# Shaping a nanobody against the helical face of CopZ

An aspartate on a helix of the target lay where an arginine, a tryptophan and a threonine of the starting nanobody converged. The target was a bacterial heavy-metal-associated domain protein, the putative copper metallochaperone CopZ, and the site mixed such acidic side chains with small nonpolar patches.

Target sequence: MIFEVANIECQNCANTIKNALCDDFGDISIDFSFNPRRLSVELKDDEIEAFKDALSDLGFEVLGQIKP

Starting nanobody (VHH): QVQLVESGGALVQPGGSLRLSCAASGFTYGPIAMRWYRQAPGKEREWVAAIIIRNSFTTYEDSVKGRFTISRDDARNTVYLQMNSLKPEDTAVYYCAALEVFFDSSYGGPYVYLHWGQGTQVTVSS

Structure prediction before any mutation:
Amino acid sequence: MIFEVANIECQNCANTIKNALCDDFGDISIDFSFNPRRLSVELKDDEIEAFKDALSDLGFEVLGQIKP
Amino acid sequence: QVQLVESGGALVQPGGSLRLSCAASGFTYGPIAMRWYRQAPGKEREWVAAIIIRNSFTTYEDSVKGRFTISRDDARNTVYLQMNSLKPEDTAVYYCAALEVFFDSSYGGPYVYLHWGQGTQVTVSS
Repeated sequence: MIFEVANIECQNCANTIKNALCDDFGDISIDFSFNPRRLSVELKDDEIEAFKDALSDLGFEVLGQIKP
Repeated sequence: QVQLVESGGALVQPGGSLRLSCAASGFTYGPIAMRWYRQAPGKEREWVAAIIIRNSFTTYEDSVKGRFTISRDDARNTVYLQMNSLKPEDTAVYYCAALEVFFDSSYGGPYVYLHWGQGTQVTVSS
């Protein structure tokens, strides 16, 4: 699934997100060719709110979801 | 100063159970996640389980699902790993870890630090 995420300004922000959450939620990729940036991750239905909450604790807010 | 102190490691027979504890203190902002990792002799340290503090969501590595349960006691500031149906391949040093988020205006955004305990030995052998 793909999220639009606020405030991912540079590779350091993307690295922070990956370093913080990849162990818990699996592989995360961020596409900087979009603004707002797009974050890709494979989540089960019961993981979605926990993931958004974890992003919010890191200071990054989900603005919406993009369907491929 | 963050301190994570694991306890409960022991020698058990296959099929046995253990409960590991991790007493945590000294956070600046508090952790956003608490985790268990393990490292078997000659292998890289691997992630085992996590609990997300805000909503108590738990997640597990595939090989331990249904056998291990991570939980937290907020009143005691302690994280547990209940390990059931133990197998010889579960033999490892088990580490508690805590993920804390910091903000630095000069950095332009948040960064994380993963705090580690000293580990507790679990041995599963007949």

All structures and effects on binding described here were predicted by a computational model, and none was measured. Residues are numbered sequentially along each chain, not by an antibody scheme, and belong to the nanobody unless assigned to the target.

That aspartate was target D24. Together with target D23, it formed an acidic patch covered by R35, Y37, W47 and T59. CDR2 reached target F25 and a second acidic pair, target D53 and D57, while CDR3 lay across target T16, A20, L58 and F60. Each design was made from the running best, initially the starting nanobody, and compared with it.

## The flanks of CDR1 and CDR2

Y29F removed the hydroxyl from a CDR1 tyrosine that had no persistent contact with the target. The design performed on a par with the running best in silico and was not kept. F29 also stayed clear of the target, which probably explained why the hydroxyl mattered so little.

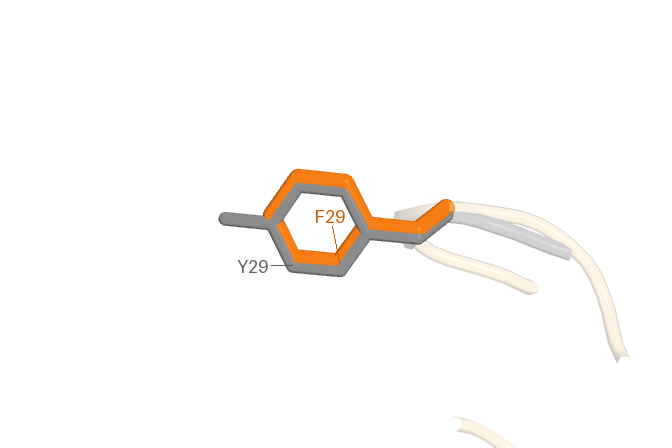
Y29F, with no target residue near enough to draw; close-ups show the old side chain in gray, the new one in orange and any target residues in blue. Here and below, any dashes link polar atoms that lie close in one sampled model; the text follows the consensus of the predictions, so the two can differ.

In CDR2, T59Y replaced a small side chain that rested against target D24. This design underperformed badly in silico. The model could no longer place the nanobody with confidence, so no new contacts could be assigned. The ring may have been too large for the space beside the aspartate.

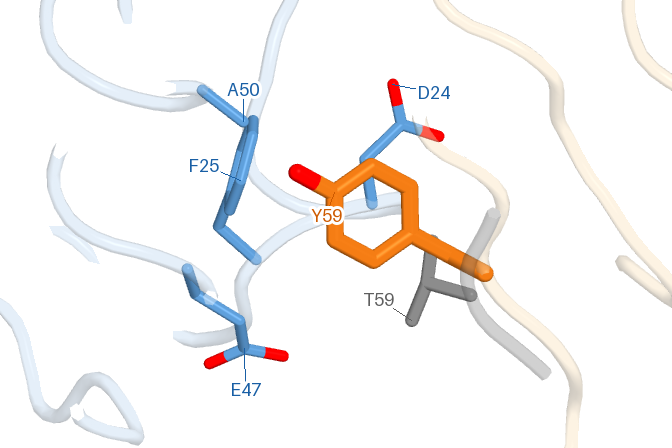
T59Y with target D24, F25, E47 and A50.

## Around target D57 and L58

P110Y changed a CDR3 proline that touched target L58 and F60 and hydrogen-bonded through its backbone to target T16. The result underperformed the running best in silico by a wide margin and had no dependable binding geometry. Proline is compact and restricts the backbone, and either property could have helped seat the loop.

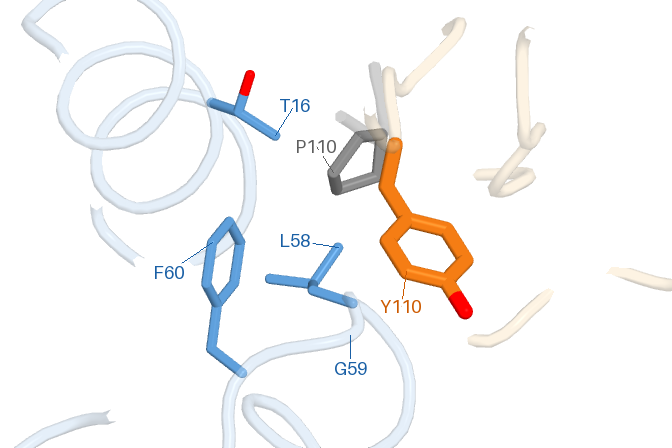
P110Y with target T16, L58, G59 and F60.

V101, also in CDR3, lay against target L58, and V101Q made it longer and polar. In silico, the design underperformed. Q101 still touched target L58 and added a hydrogen bond to the backbone of target D57, but I32 lost contact with both, and N55 parted from target A50. The new bond apparently did not repay the disturbed packing around it.

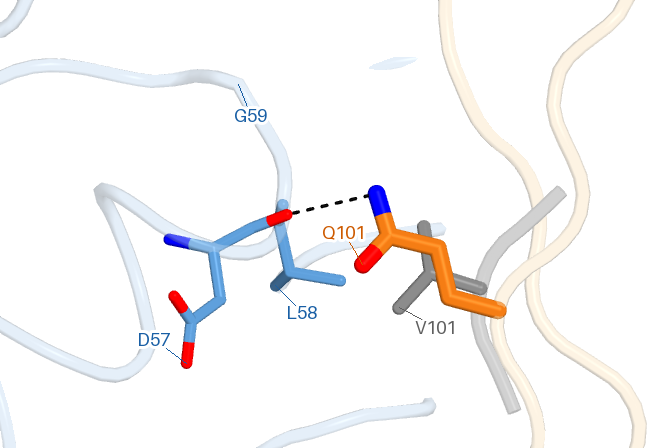
V101Q beside target D57, L58 and G59.

R54F exchanged a CDR2 arginine that leaned on target D53 and formed a salt bridge with target D57. The mutant underperformed in silico. F54 preserved the contact with target D53 but could not pair with a carboxylate, suggesting that this acidic stretch favored positive charge over nonpolar bulk.

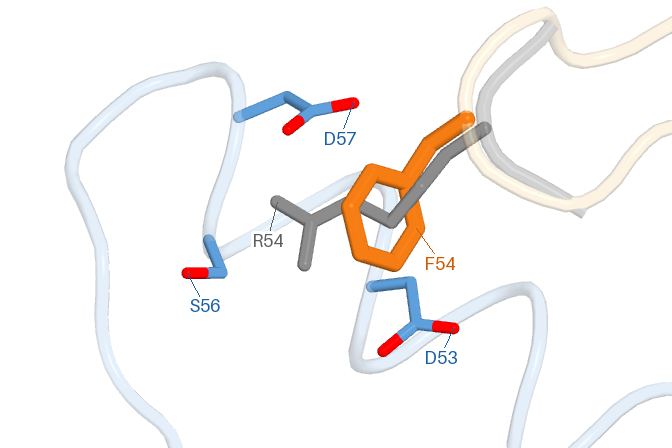
R54F with target D53, S56 and D57.

## Over the helix bearing target A20 and D24

The nanobody's A50, in CDR2, only grazed target D24, and A50L enlarged it by three carbons. The design underperformed severely in silico, leaving the arrangement of the complex uncertain. Leucine probably needed more room than this position offered.

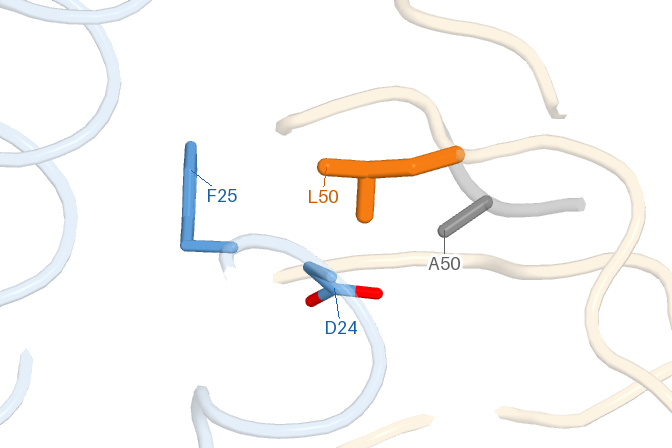
Nanobody A50L near target D24 and F25.

L99Q put an amide in place of a CDR3 leucine that covered target A20. Here the design greatly underperformed the running best in silico. No reliable pose emerged, but a plausible cause was that the methyl group of the target alanine suited a hydrocarbon partner and offered glutamine no hydrogen bond.

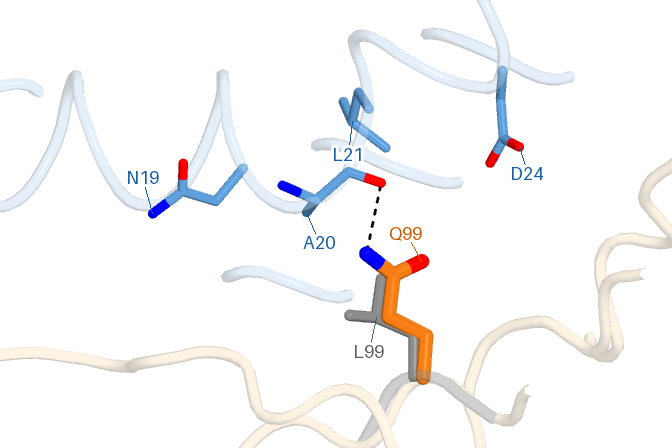
L99Q with target N19, A20, L21 and D24.

A50V added two methyl groups to the nanobody alanine that skimmed target D24. This design outperformed the starting nanobody in silico and became the running best. V50 made fuller contact with target D24, and Y37 now packed against target D23, although T59 lost touch with target D24 and N55 with target A50. Valine seemed to fill a small gap that leucine had overfilled.

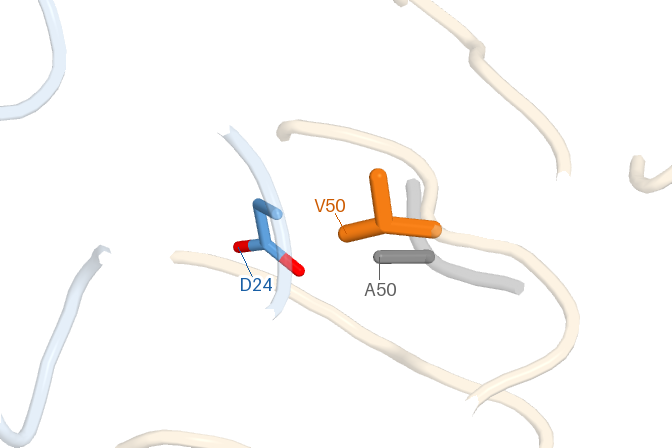
Nanobody A50V beside target D24.

In CDR3, V112L lengthened another side chain that sat on target A20. It underperformed markedly in silico, even though L112 reached target T16 and N19 as well as A20. The contacts alone did not explain so large a drop; the longer side chain may have crowded the helix.

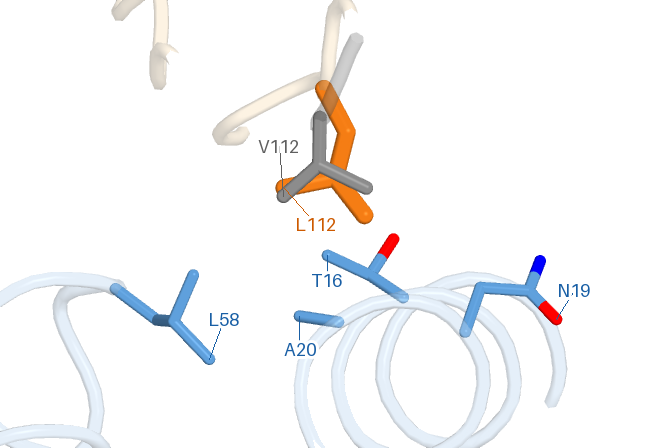
V112L with target T16, N19, A20 and L58.

R35I replaced the CDR1 arginine that, in the starting complex, formed salt bridges with target D23 and D24 and a hydrogen bond to the backbone of target A20. The design underperformed heavily in silico and could not be positioned with any certainty. An isoleucine side chain can make none of those interactions, so the acidic patch had probably lost an important partner.

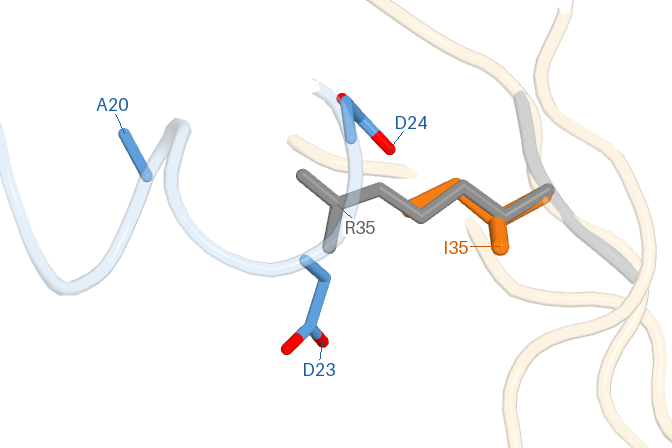
R35I, laid onto the earlier design's pose, with target A20, D23 and D24.

V50I added a single carbon to the valine lying against target D24. In silico it underperformed by a large margin, and the model settled on no trustworthy complex. Taken with the alanine and leucine results, this pointed to a narrow size limit at position 50, and valine was retained.

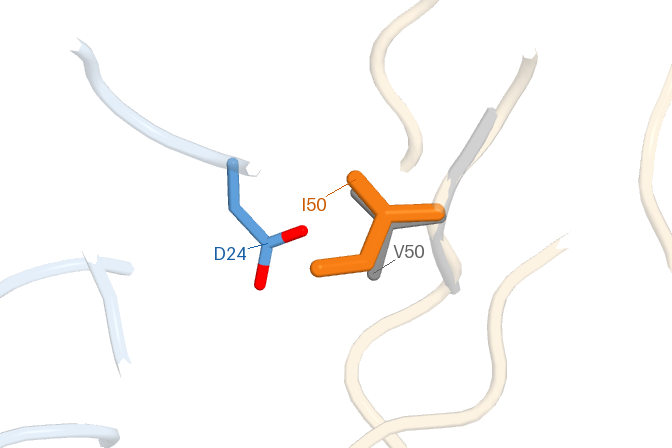
V50I, superimposed on the earlier design's pose, with target D24.

## The CDR3 loop near target T16

P110Y was next made in the V50 background, replacing the proline that contacted target T16, L58 and F60. It strongly underperformed in silico here too. This time contacts could be read: Y110 touched target L58 and G59, without the backbone hydrogen bond to target T16 or the contact with target F60. F103 also came away from target L58, while R54 gained a hydrogen bond to the backbone of target D53. The ring appeared to unseat CDR3.

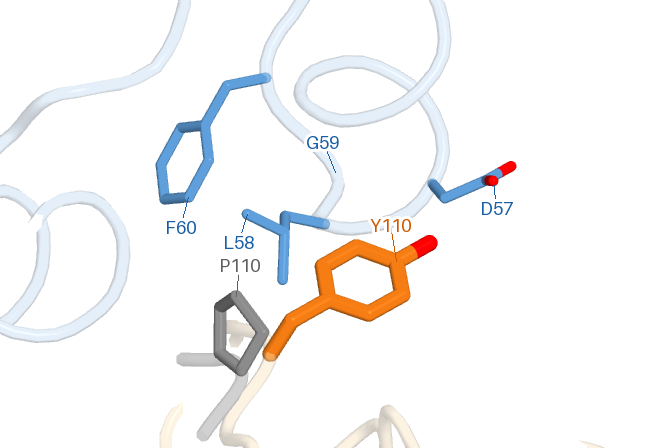
P110Y with target D57, L58, G59 and F60.

G109Y placed a tyrosine at the adjacent glycine, which had made no consistent contact with the target. The design outperformed the running best in silico, and A50V/G109Y was carried forward. Y109 lay against target N12, and R54 traded a salt bridge it had by then formed with target D53 for a hydrogen bond to that residue's backbone. The likely benefit was added surface at the rim of the interface, with P110 left in place.

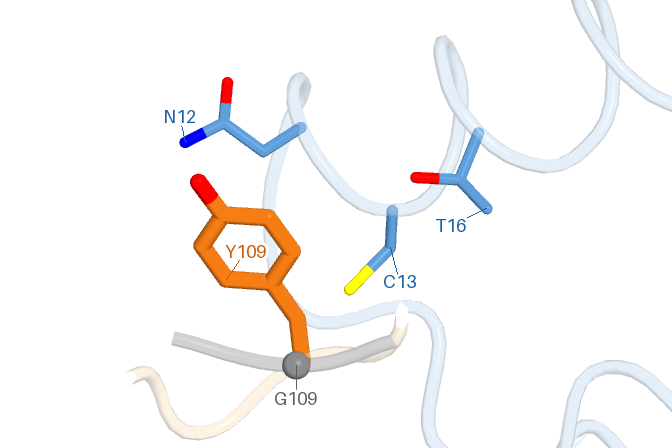
G109Y with target N12, C13 and T16.

## CDR2 around target F25

I52Y altered a residue that had initially touched target F25 but only brushed target D24 in the running best. The mutant outperformed in silico, making A50V/I52Y/G109Y the running best. Y52 nestled among target L21, D24, F25 and A54 and hydrogen-bonded to target D24, while R54 regained its salt bridge with target D53. Tyrosine probably suited this mixed surface because its ring could cover the nonpolar residues between the helices as its hydroxyl met the aspartate.

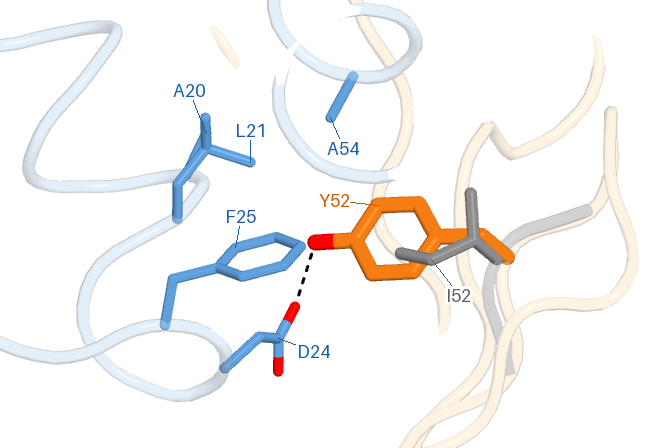
I52Y among target A20, L21, D24, F25 and A54.

F57N substituted a small amide for a ring that spanned target F25, E47 and A50. This design underperformed in silico. N57 reached only target A50, and R54 no longer packed against target D53. The shorter side chain presumably left too much of the patch uncovered.

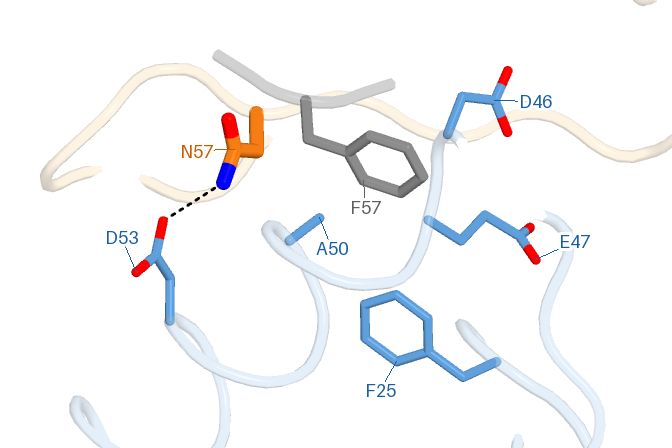
F57N with target F25, D46, E47, A50 and D53.

## CDR1 beside target L58

I32L moved the branch point of a side chain in contact with target D57 and L58. The design neither outperformed nor underperformed appreciably in silico, so I32 stayed. L32 had the same partners, and a salt bridge regained between R35 and target D23 brought no evident advantage. The two isomers seemed interchangeable here.

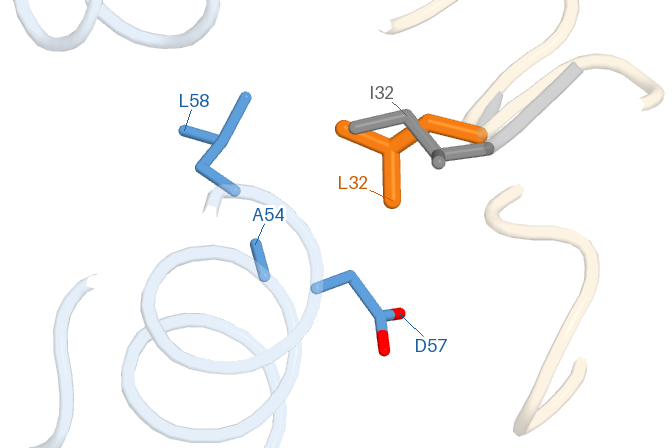
I32L with target A54, D57 and L58.

I32M gave the same position, still facing target D57 and L58, a flexible, unbranched side chain. In silico it came out roughly level with the running best and was not adopted. M32 kept those contacts and also reached target A54, suggesting a site that accepted several nonpolar shapes.

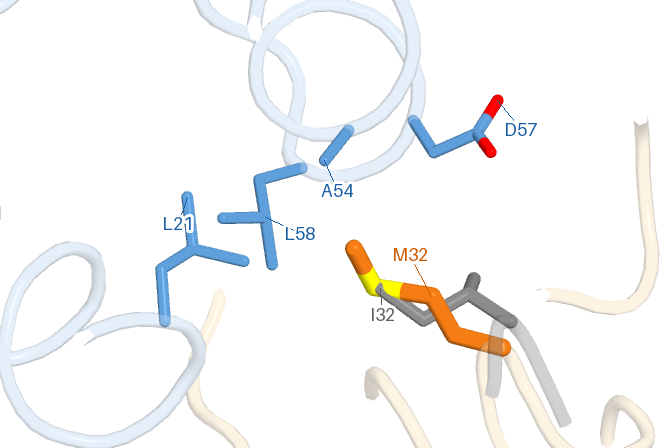
I32M with target L21, A54, D57 and L58.

## Along CDR3

Y107S removed the ring from a residue with no lasting target contact. Performance in silico was essentially unchanged, and the running best stood. S107 did not engage the target either, so this side chain probably contributed little to the modelled interface.

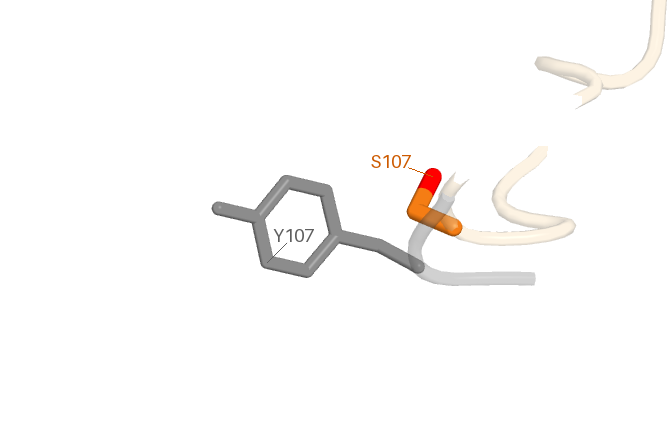
Y107S, with no target residue close enough to be shown.

V112Y introduced an aromatic ring where valine met target A20. The design underperformed the running best in silico. Y112 spread over target T16, N19 and A20, but P110 lost its backbone hydrogen bond to target T16, and Y52 lost contact with target L21. Extra bulk may have shifted the nanobody on the helix. Size was unlikely to be the whole explanation, since the smaller leucine had cost more, albeit in an earlier background.

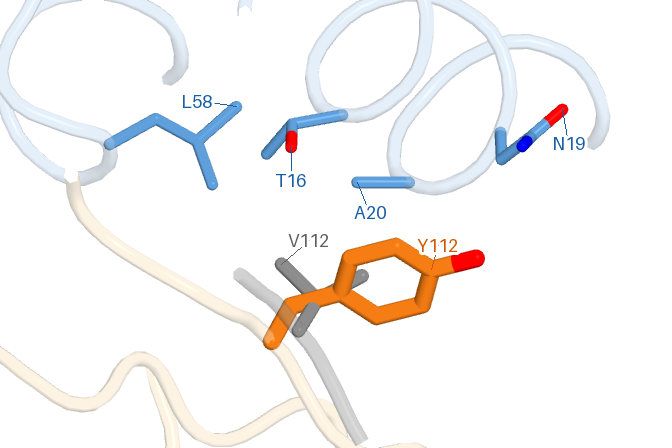
V112Y with target T16, N19, A20 and L58.

## The whole interface

The best design overall was A50V/I52Y/G109Y, which far outperformed the starting nanobody in silico and had a confidently predicted interface.

Final sequence: QVQLVESGGALVQPGGSLRLSCAASGFTYGPIAMRWYRQAPGKEREWVAVIYIRNSFTTYEDSVKGRFTISRDDARNTVYLQMNSLKPEDTAVYYCAALEVFFDSSYGYPYVYLHWGQGTQVTVSS

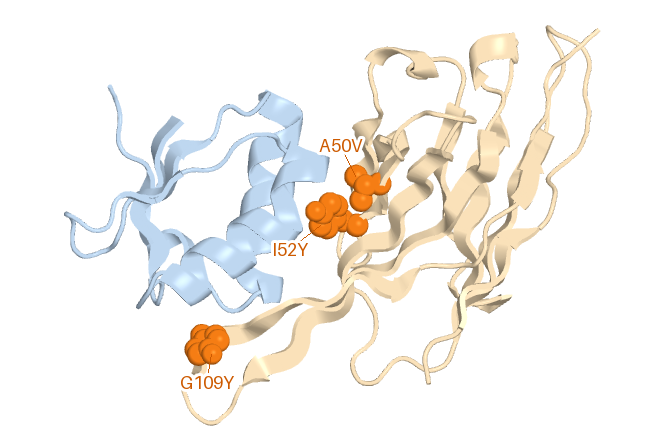
The final complex, with the target in pale blue, the nanobody in pale orange and the side chains that differ from the start as orange spheres.

The predictions favored a binder that met both acidic patches with arginine: R35 at target D24, and R54 at target D53 and D57. Around target D23 and D24, alongside the untested Y37 and W47, they preferred valine at position 50 and a tyrosine at 52 able both to pack and to hydrogen-bond. The nonpolar patches were best served by F57 over target F25, L99 and a compact V112 over target A20, and V101 against target L58. Proline was preferred at 110, with a tyrosine at 109 extending the interface to target N12. Positions 29, 32 and 107 tolerated the mutations tried.

The changes to avoid, according to the predictions, were removing either arginine, putting polar amides at 57, 99 or 101, exceeding the size of valine at 50 or 112, and placing tyrosine at 59 or 110. Added bulk was favored only where there appeared to be room for it, and touching more of the target did not by itself improve predicted binding.